# Reshaping a minibinder against a Leptospira helix-turn-helix protein

Our target is a DNA-binding helix-turn-helix protein from Leptospira, or possibly one domain of it: MSESDKKKLLLAKRFSEFFKAVGKTQEEFANRIGVSRSNISSWMNAVHGISGTALKAMEHEFDLNIRWYLTGSGEKFLDKNEGSNWSELEAEWEFSNRIHHNPKLKKLIEILFEVEEVDYSVIEELLRRFQKRKS

Our starting binder has 63 residues: MSISSEDKLKKIEYYLEEIKEIYEVVADMIDDSDDPEDREIYIKMGFIDIMELLKDIIKILES

Structure prediction before any mutation:
Amino acid sequence: MSESDKKKLLLAKRFSEFFKAVGKTQEEFANRIGVSRSNISSWMNAVHGISGTALKAMEHEFDLNIRWYLTGSGEKFLDKNEGSNWSELEAEWEFSNRIHHNPKLKKLIEILFEVEEVDYSVIEELLRRFQKRKS
Amino acid sequence: MSISSEDKLKKIEYYLEEIKEIYEVVADMIDDSDDPEDREIYIKMGFIDIMELLKDIIKILES
Repeated sequence: MSESDKKKLLLAKRFSEFFKAVGKTQEEFANRIGVSRSNISSWMNAVHGISGTALKAMEHEFDLNIRWYLTGSGEKFLDKNEGSNWSELEAEWEFSNRIHHNPKLKKLIEILFEVEEVDYSVIEELLRRFQKRKS
Repeated sequence: MSISSEDKLKKIEYYLEEIKEIYEVVADMIDDSDDPEDREIYIKMGFIDIMELLKDIIKILES
């Protein structure tokens, strides 16, 4: 049994534990997250992996703790009072992603890495002249 | 609150093992997926959790 196969079985086991802890029927659970009842059975038996969109839906609808799902550590359910750090990290991710999907912007940023810090204020002043006006 | 260097080291080792587990699981999920949207979601999930753990390690080093 490969290490990948062992991890898939472990994830299916954790999904089954989470599903039981939520305490809904397969049909009700599936309807809440926008999947079929057969998907639930398939995930419990490690026939197919759980899609990323389904994992996000479980986090949203049932407070699935993704770190617990991935590692087995901690609580199965998120504490709704602890959420603010995710928005900051998510913003950092989106910032990086915008750069990677814009080759001209990425090239400009790479050039800026070679600029001396003493010159940053001059460059910032120039760039501000090209910013869009606010209406 | 005072925490010993040995206790700091134990916490850091625990967080590093969590980071390793997240990386390995997410890498497998990415390798098994043909859907670009799901792969991006898996990468983001791994990135957010790993960055949170790194921030926890930095807090320990600064305490």

The site is mostly helical. Binder helix 1 lies against the target's Lys7, Lys8, Leu11, Leu70 and Thr71. Helix 2 meets the target's stretch from Ile50 to Lys56, along with its Ile66, Arg67, Trp86 and Trp93.

All the structures and binding effects here are computed, and would need experiments to confirm them. Each design makes replacements in the best binder so far, which we call the parent sequence, and is compared with it.

## Ile22→Ser and Ile48→Met

If we put Ile22→Ser and Ile48→Met into the binder, we get a much looser predicted partner. In the parent, Ile22 rests on target Thr71, and Ile48 on target Trp86 and Leu89. Serine gives up hydrophobic surface and methionine adds flexibility, so either could be responsible.

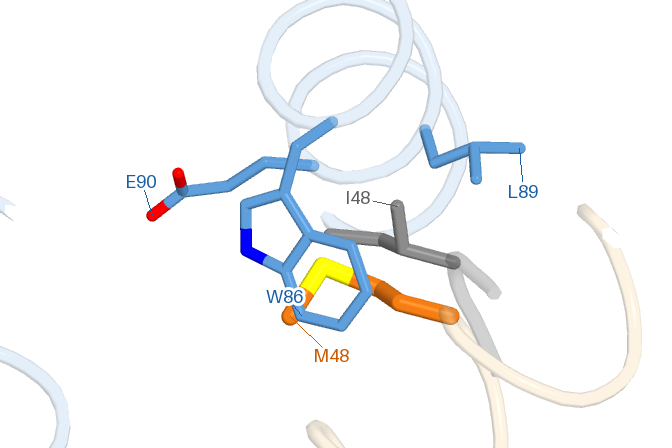
Binder Ile48→Met appears beside target Trp86, Leu89 and Glu90, with the old side chain gray, the new one orange and the target's residues blue. Only one of the repeated predictions is pictured each time, with dashes for its possible hydrogen bonds; some don't hold up in repeat predictions, and the text doesn't count them.

## Ile41→Val

In the predictions, Ile41→Val appears to compromise binding. Isoleucine fits against target Gly52, Thr53 and Lys56. Valine is one carbon smaller and may fall short, though this design cannot be placed reliably enough to tell.

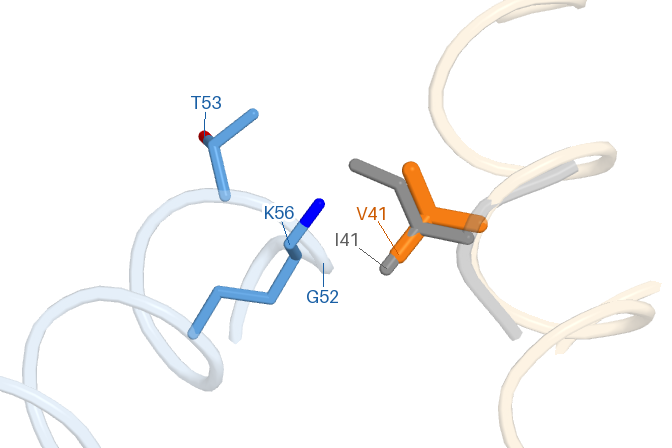
Binder Ile41→Val is shown with target Gly52, Thr53 and Lys56.

## Glu18→Arg and Ile43→Val

With Glu18→Arg and Ile43→Val, the modelled interface is likely worse than the parent's. Glu18 hydrogen-bonds to target Thr71 and Ser73, while Ile43 has no steady partner. Arginine cannot accept hydrogen bonds as glutamate does, which makes it a suspect, but the two effects are entangled.

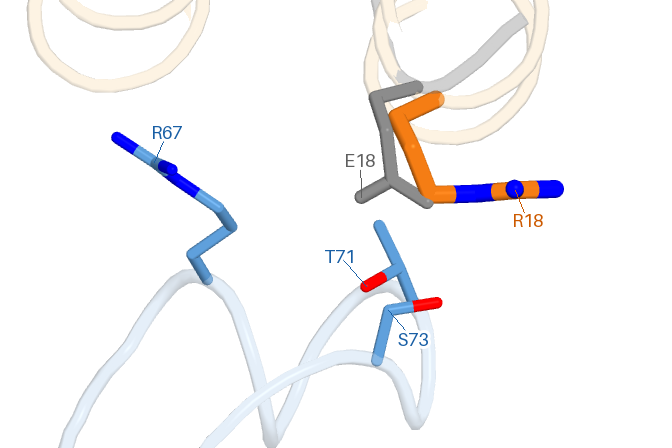
Binder Glu18→Arg is shown with target Arg67, Thr71 and Ser73.

## Met45→Val

Build in Met45→Val, and the target is expected to hold the binder far more loosely. Methionine reaches target Leu55 and Ile66. A short, branched valine probably cannot cover that hydrophobic patch, and it also suits a helix less well.

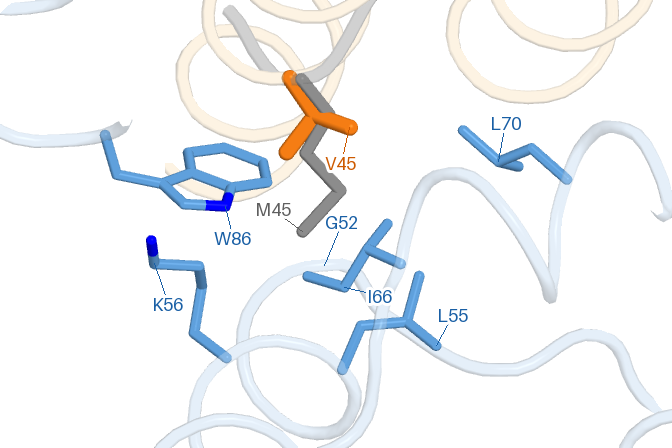
Binder Met45→Val appears among target residues including Leu55, Ile66 and Trp86.

## Glu21→Pro

Glu21→Pro appears to weaken predicted binding severely. Glutamate forms a salt bridge with target Lys7 and leans on target Thr71. Proline removes the charge and, lacking a backbone amide hydrogen, probably disrupts helix 1.

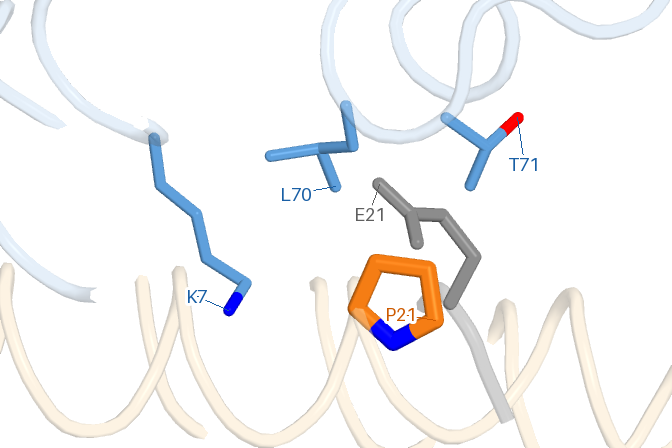
Binder Glu21→Pro is shown with target Lys7, Leu70 and Thr71.

## Glu24→Pro

For Glu24→Pro, the computed interface is likely far poorer than the parent's. One turn further along, Glu24 also pairs with target Lys7. Again we remove a charge and risk distorting the helix that carries the neighboring contacts.

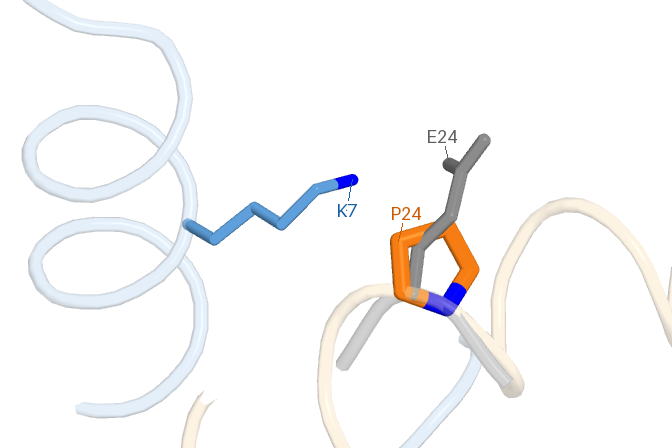
Binder Glu24→Pro, laid onto the parent's pose, is shown with target Lys7.

## Lys44→Glu

If we introduce Lys44→Glu, predicted binding is about unchanged. Lysine forms salt bridges with target Glu90 and Glu94 and lies on target Trp93. Glutamate instead touches target Trp86, while binder Asp38 gains packing against target Gly52. Those bridges seem dispensable, and we keep the parent sequence.

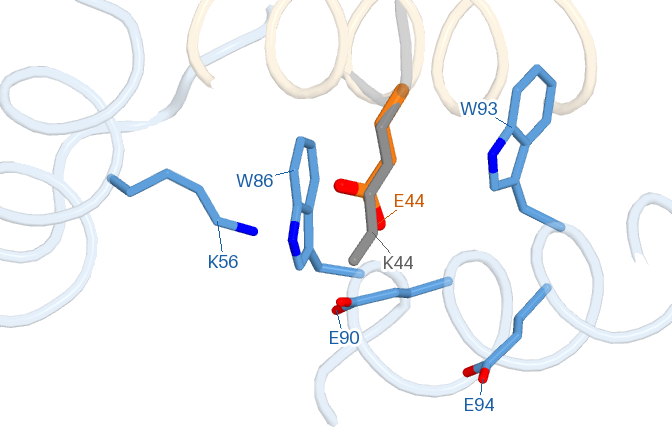
Binder Lys44→Glu is shown with target Lys56, Trp86, Glu90, Trp93 and Glu94.

## Tyr14→His and Glu24→Trp

Tyr14→His with Glu24→Trp appears neutral in the predictions. Either residue at position 14 only grazes target Ser73. Trp24 merely brushes target Lys7, giving up the salt bridge, and binder Glu18 loses its hydrogen bond to target Ser73. The parent stays, and we can infer that proline's problem at 24 lies mainly in the backbone.

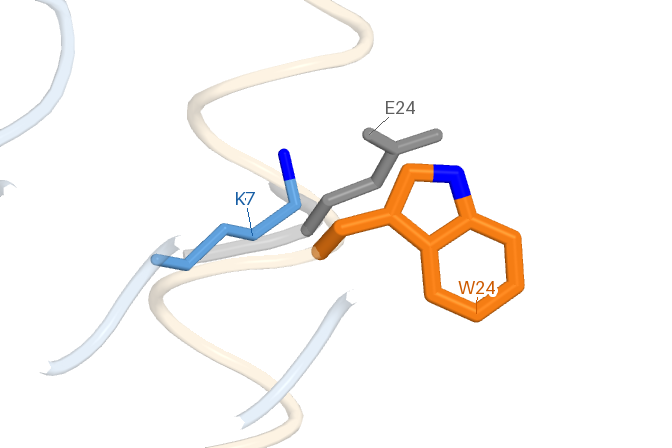
Binder Glu24→Trp appears beside target Lys7.

## Ile41→Thr

With Ile41→Thr, the modelled interface likely falls below the parent's. Threonine offers a smaller, more polar side chain where isoleucine covers target Gly52, Thr53 and Lys56. Together with valine, it suggests that this spot needs isoleucine's bulk.

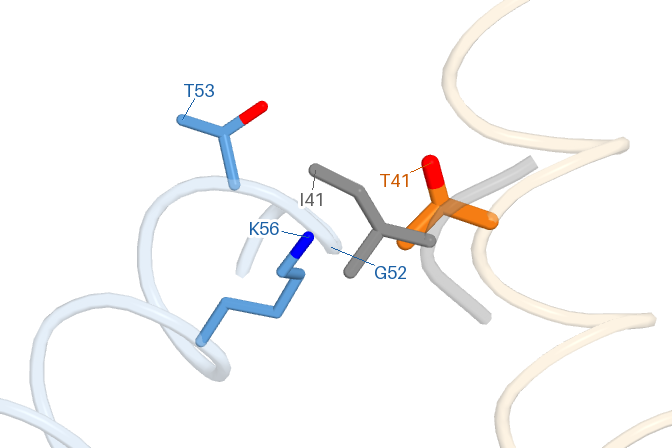
Binder Ile41→Thr is shown with target Gly52, Thr53 and Lys56.

## Glu21→Arg and Glu37→Ser

Give the binder Glu21→Arg and Glu37→Ser, and it becomes a looser predicted partner. Arginine puts a positive charge where Glu21 pairs with target Lys7, whereas Glu37 hardly reaches target Thr53. Repulsion is plausible, though neither replacement is tested alone.

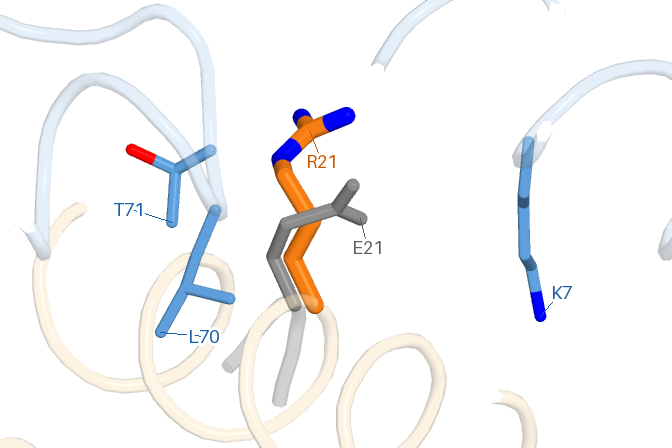
Binder Glu21→Arg is shown with target Lys7, Leu70 and Thr71.

## Asp28→Asn and Leu53→Trp

Asp28→Asn with Leu53→Trp appears to cost a great deal of predicted affinity. Asp28 sits against target Ser4, and Leu53 against target Arg67. Tryptophan may crowd that arginine, or the lost negative charge may matter near the target's lysines.

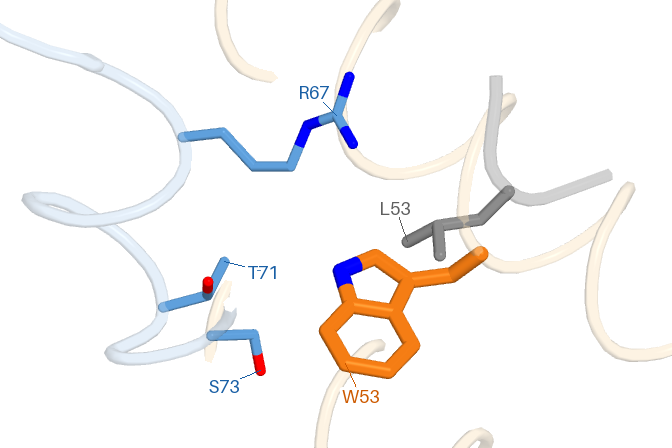
Binder Leu53→Trp is shown with target Arg67, Thr71 and Ser73.

## Glu18→Val and Val26→Ile

For Glu18→Val and Val26→Ile, the computed interface is likely on a par with the parent's. Val18 trades hydrogen bonding for packing against target Arg67 and Thr71, and Ile26 still meets target Leu70. Binder Asp49 gains a salt bridge to target Arg67, while polar links to target Lys7 and Thr53 are lost. These shifts may cancel, and neither replacement is kept.

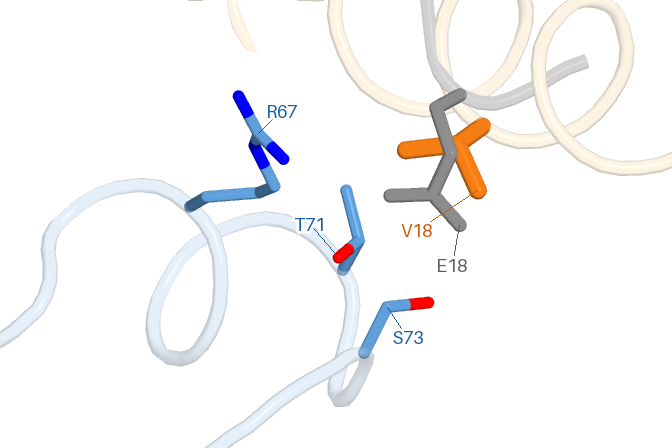
Binder Glu18→Val appears with target Arg67, Thr71 and Ser73.

## Glu18→Lys and Asp38→Glu

If Glu18→Lys and Asp38→Glu go in together, we expect a far looser complex. Lysine, like arginine, cannot mimic Glu18's hydrogen bonding to target Thr71 and Ser73. Asp38 bonds to the target backbone at Gly52 and Thr53, a geometry that a longer side chain could spoil. Both may contribute.

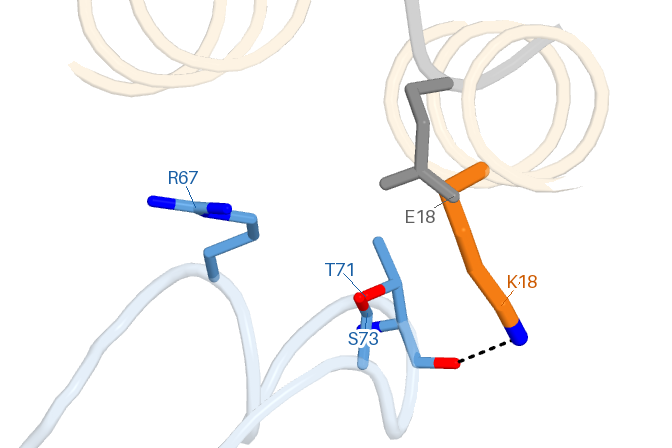
Binder Glu18→Lys is shown with target Arg67, Thr71 and Ser73.

## Ile43→Glu

As modelled, Ile43→Glu appears to weaken binding. Ile43 makes no lasting target contact in the parent, and this design has no dependable bound structure, so the contacts do not explain the loss.

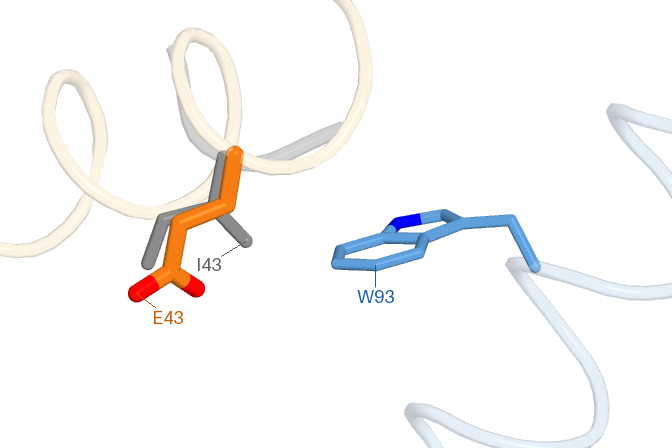
Binder Ile43→Glu appears with target Trp93.

## Val26→Ala and Lys44→His

With Val26→Ala and Lys44→His, the predicted interface is likely much worse than the parent's. Val26 touches target Leu70, while Lys44 engages target Glu90, Trp93 and Glu94. Since position 44 tolerates glutamate, we might suspect lost packing at 26, but histidine could bring its own trouble.

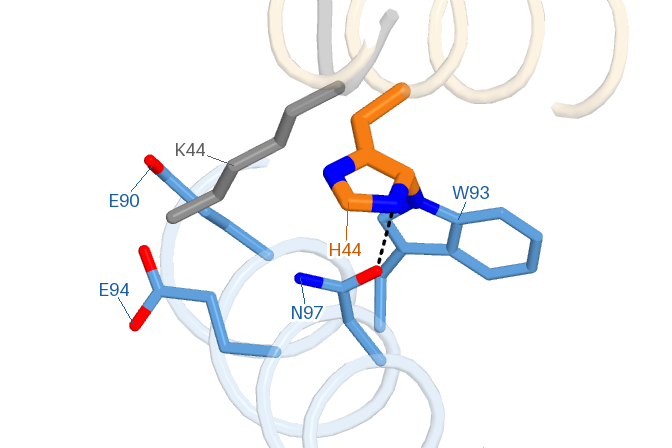
Binder Lys44→His is shown with target Glu90, Trp93, Glu94 and Asn97.

## Leu53→Ala

Put in Leu53→Ala, and the target is predicted to find a tighter partner. Leucine presses on target Arg67, which alanine scarcely reaches. Binder Asp49 gains a hydrogen bond to that arginine's backbone, and binder Glu18 settles against target Ser73.

Extra room around the arginine may outweigh two apparent costs: binder Ile48 leaves target Leu89, and binder Lys44 approaches the like-charged target Lys56. This design becomes the parent sequence.

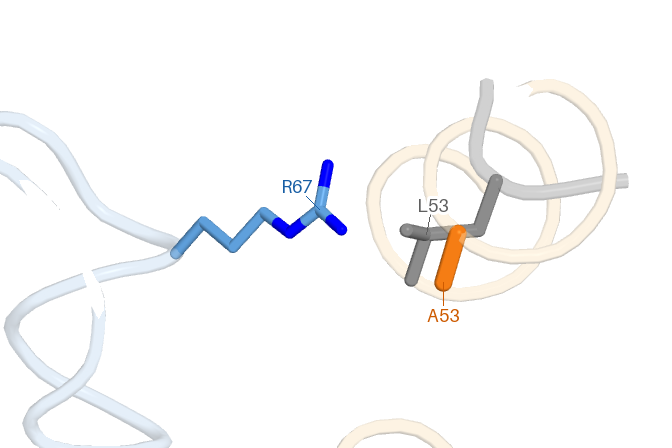
Binder Leu53→Ala appears beside target Arg67.

## Glu18→Asp

Glu18→Asp appears to reduce computed affinity. In our new parent, Glu18 forms a salt bridge with target Arg67 and lies against target Thr71 and Ser73. Aspartate keeps the bridge and hydrogen-bonds to the serine, but loses the packing, probably because it is shorter. We retain glutamate.

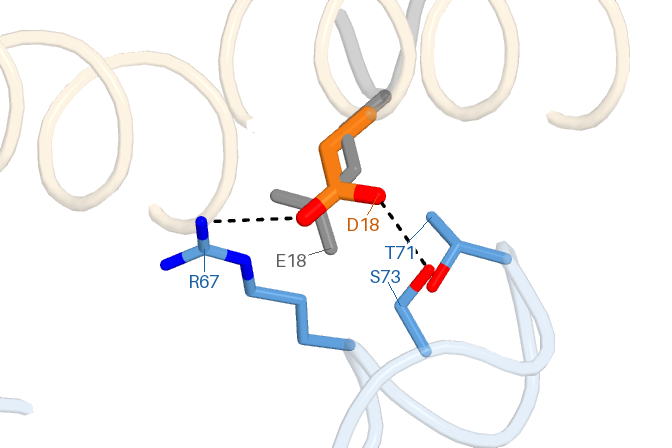
Binder Glu18→Asp is shown with target Arg67, Thr71 and Ser73.

## Asp49→Asn

For Asp49→Asn, the modelled interface is likely far better than the parent's. Aspartate touches target Arg67 and hydrogen-bonds to its backbone. Asparagine drops that bond but nestles against both the arginine and target Trp86. Elsewhere, binder Lys44 is no longer close to target Lys56, and binder Ile48 loses contact with target Glu90.

A neutral amide may be easier to bury here than a charged carboxylate. We carry Asn49 forward alongside Ala53.

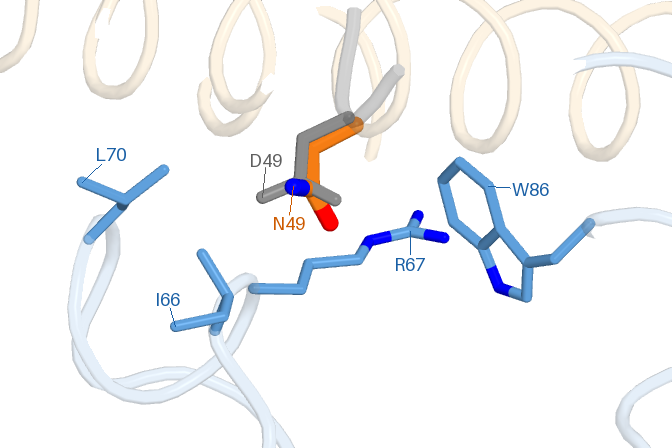
Binder Asp49→Asn is shown with target Ile66, Arg67, Leu70 and Trp86.

## Asp32→Thr and Glu52→Asp

If we add Asp32→Thr and Glu52→Asp, predicted binding tightens. Position 32 exchanges its salt bridge with target Lys8 for a hydrogen bond and packing, and binder Asp28 takes over the bridge. Position 52 leaves target Trp86 to form a salt bridge with target Arg67.

Binder Asn49 also gains a hydrogen bond to that arginine's backbone, and binder Ile48 regains target Glu90. We cannot divide the credit, and both replacements are kept.

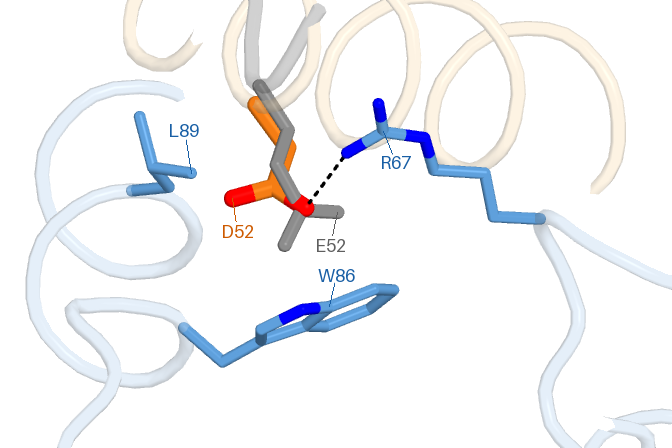
Binder Glu52→Asp is shown with target Arg67, Trp86 and Leu89.

## Asp32→Thr, Asp49→Asn, Glu52→Asp and Leu53→Ala together

Our best design carries these four replacements, has a confidently modelled interface and is predicted to bind far better than the start: MSISSEDKLKKIEYYLEEIKEIYEVVADMIDTSDDPEDREIYIKMGFINIMDALKDIIKILES

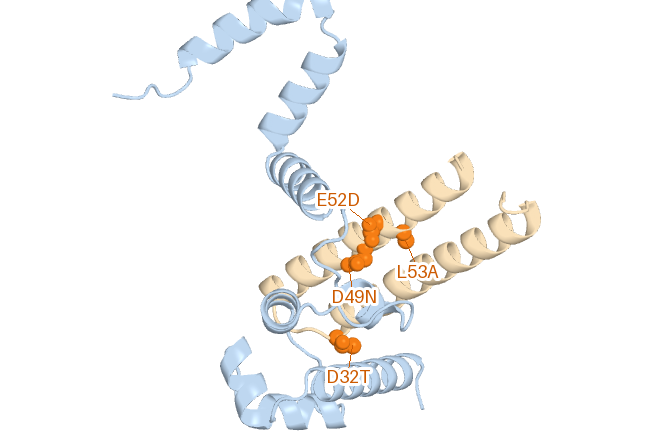
The whole final complex shows the target in pale blue and the binder in pale orange, with side chains that differ from the start as orange spheres.

So what does this target want? The predictions favor substantial hydrophobic side chains on helix 2: Ile41 against target Gly52, Thr53 and Lys56, and Met45 against target Leu55 and Ile66. Binder Ile43, which meets target Trp93 in the final complex, does better than glutamate. Binder Ile22, Val26 and Ile48 add packing, though their evidence comes only from paired replacements.

Around target Arg67, the predictions favor a small residue at binder position 53, a neutral amide at 49 and glutamate over aspartate at 18. They also favor binder Asp52 beside that arginine, in combination with binder Thr32 at target Lys8.

The salt bridges from binder positions 24 and 44 look negotiable. What the predictions discourage is proline within helix 1, smaller side chains at 41 or 45 and, less certainly, positive charge at 18 or 21, where the binder faces the target's own Arg67 and Lys7.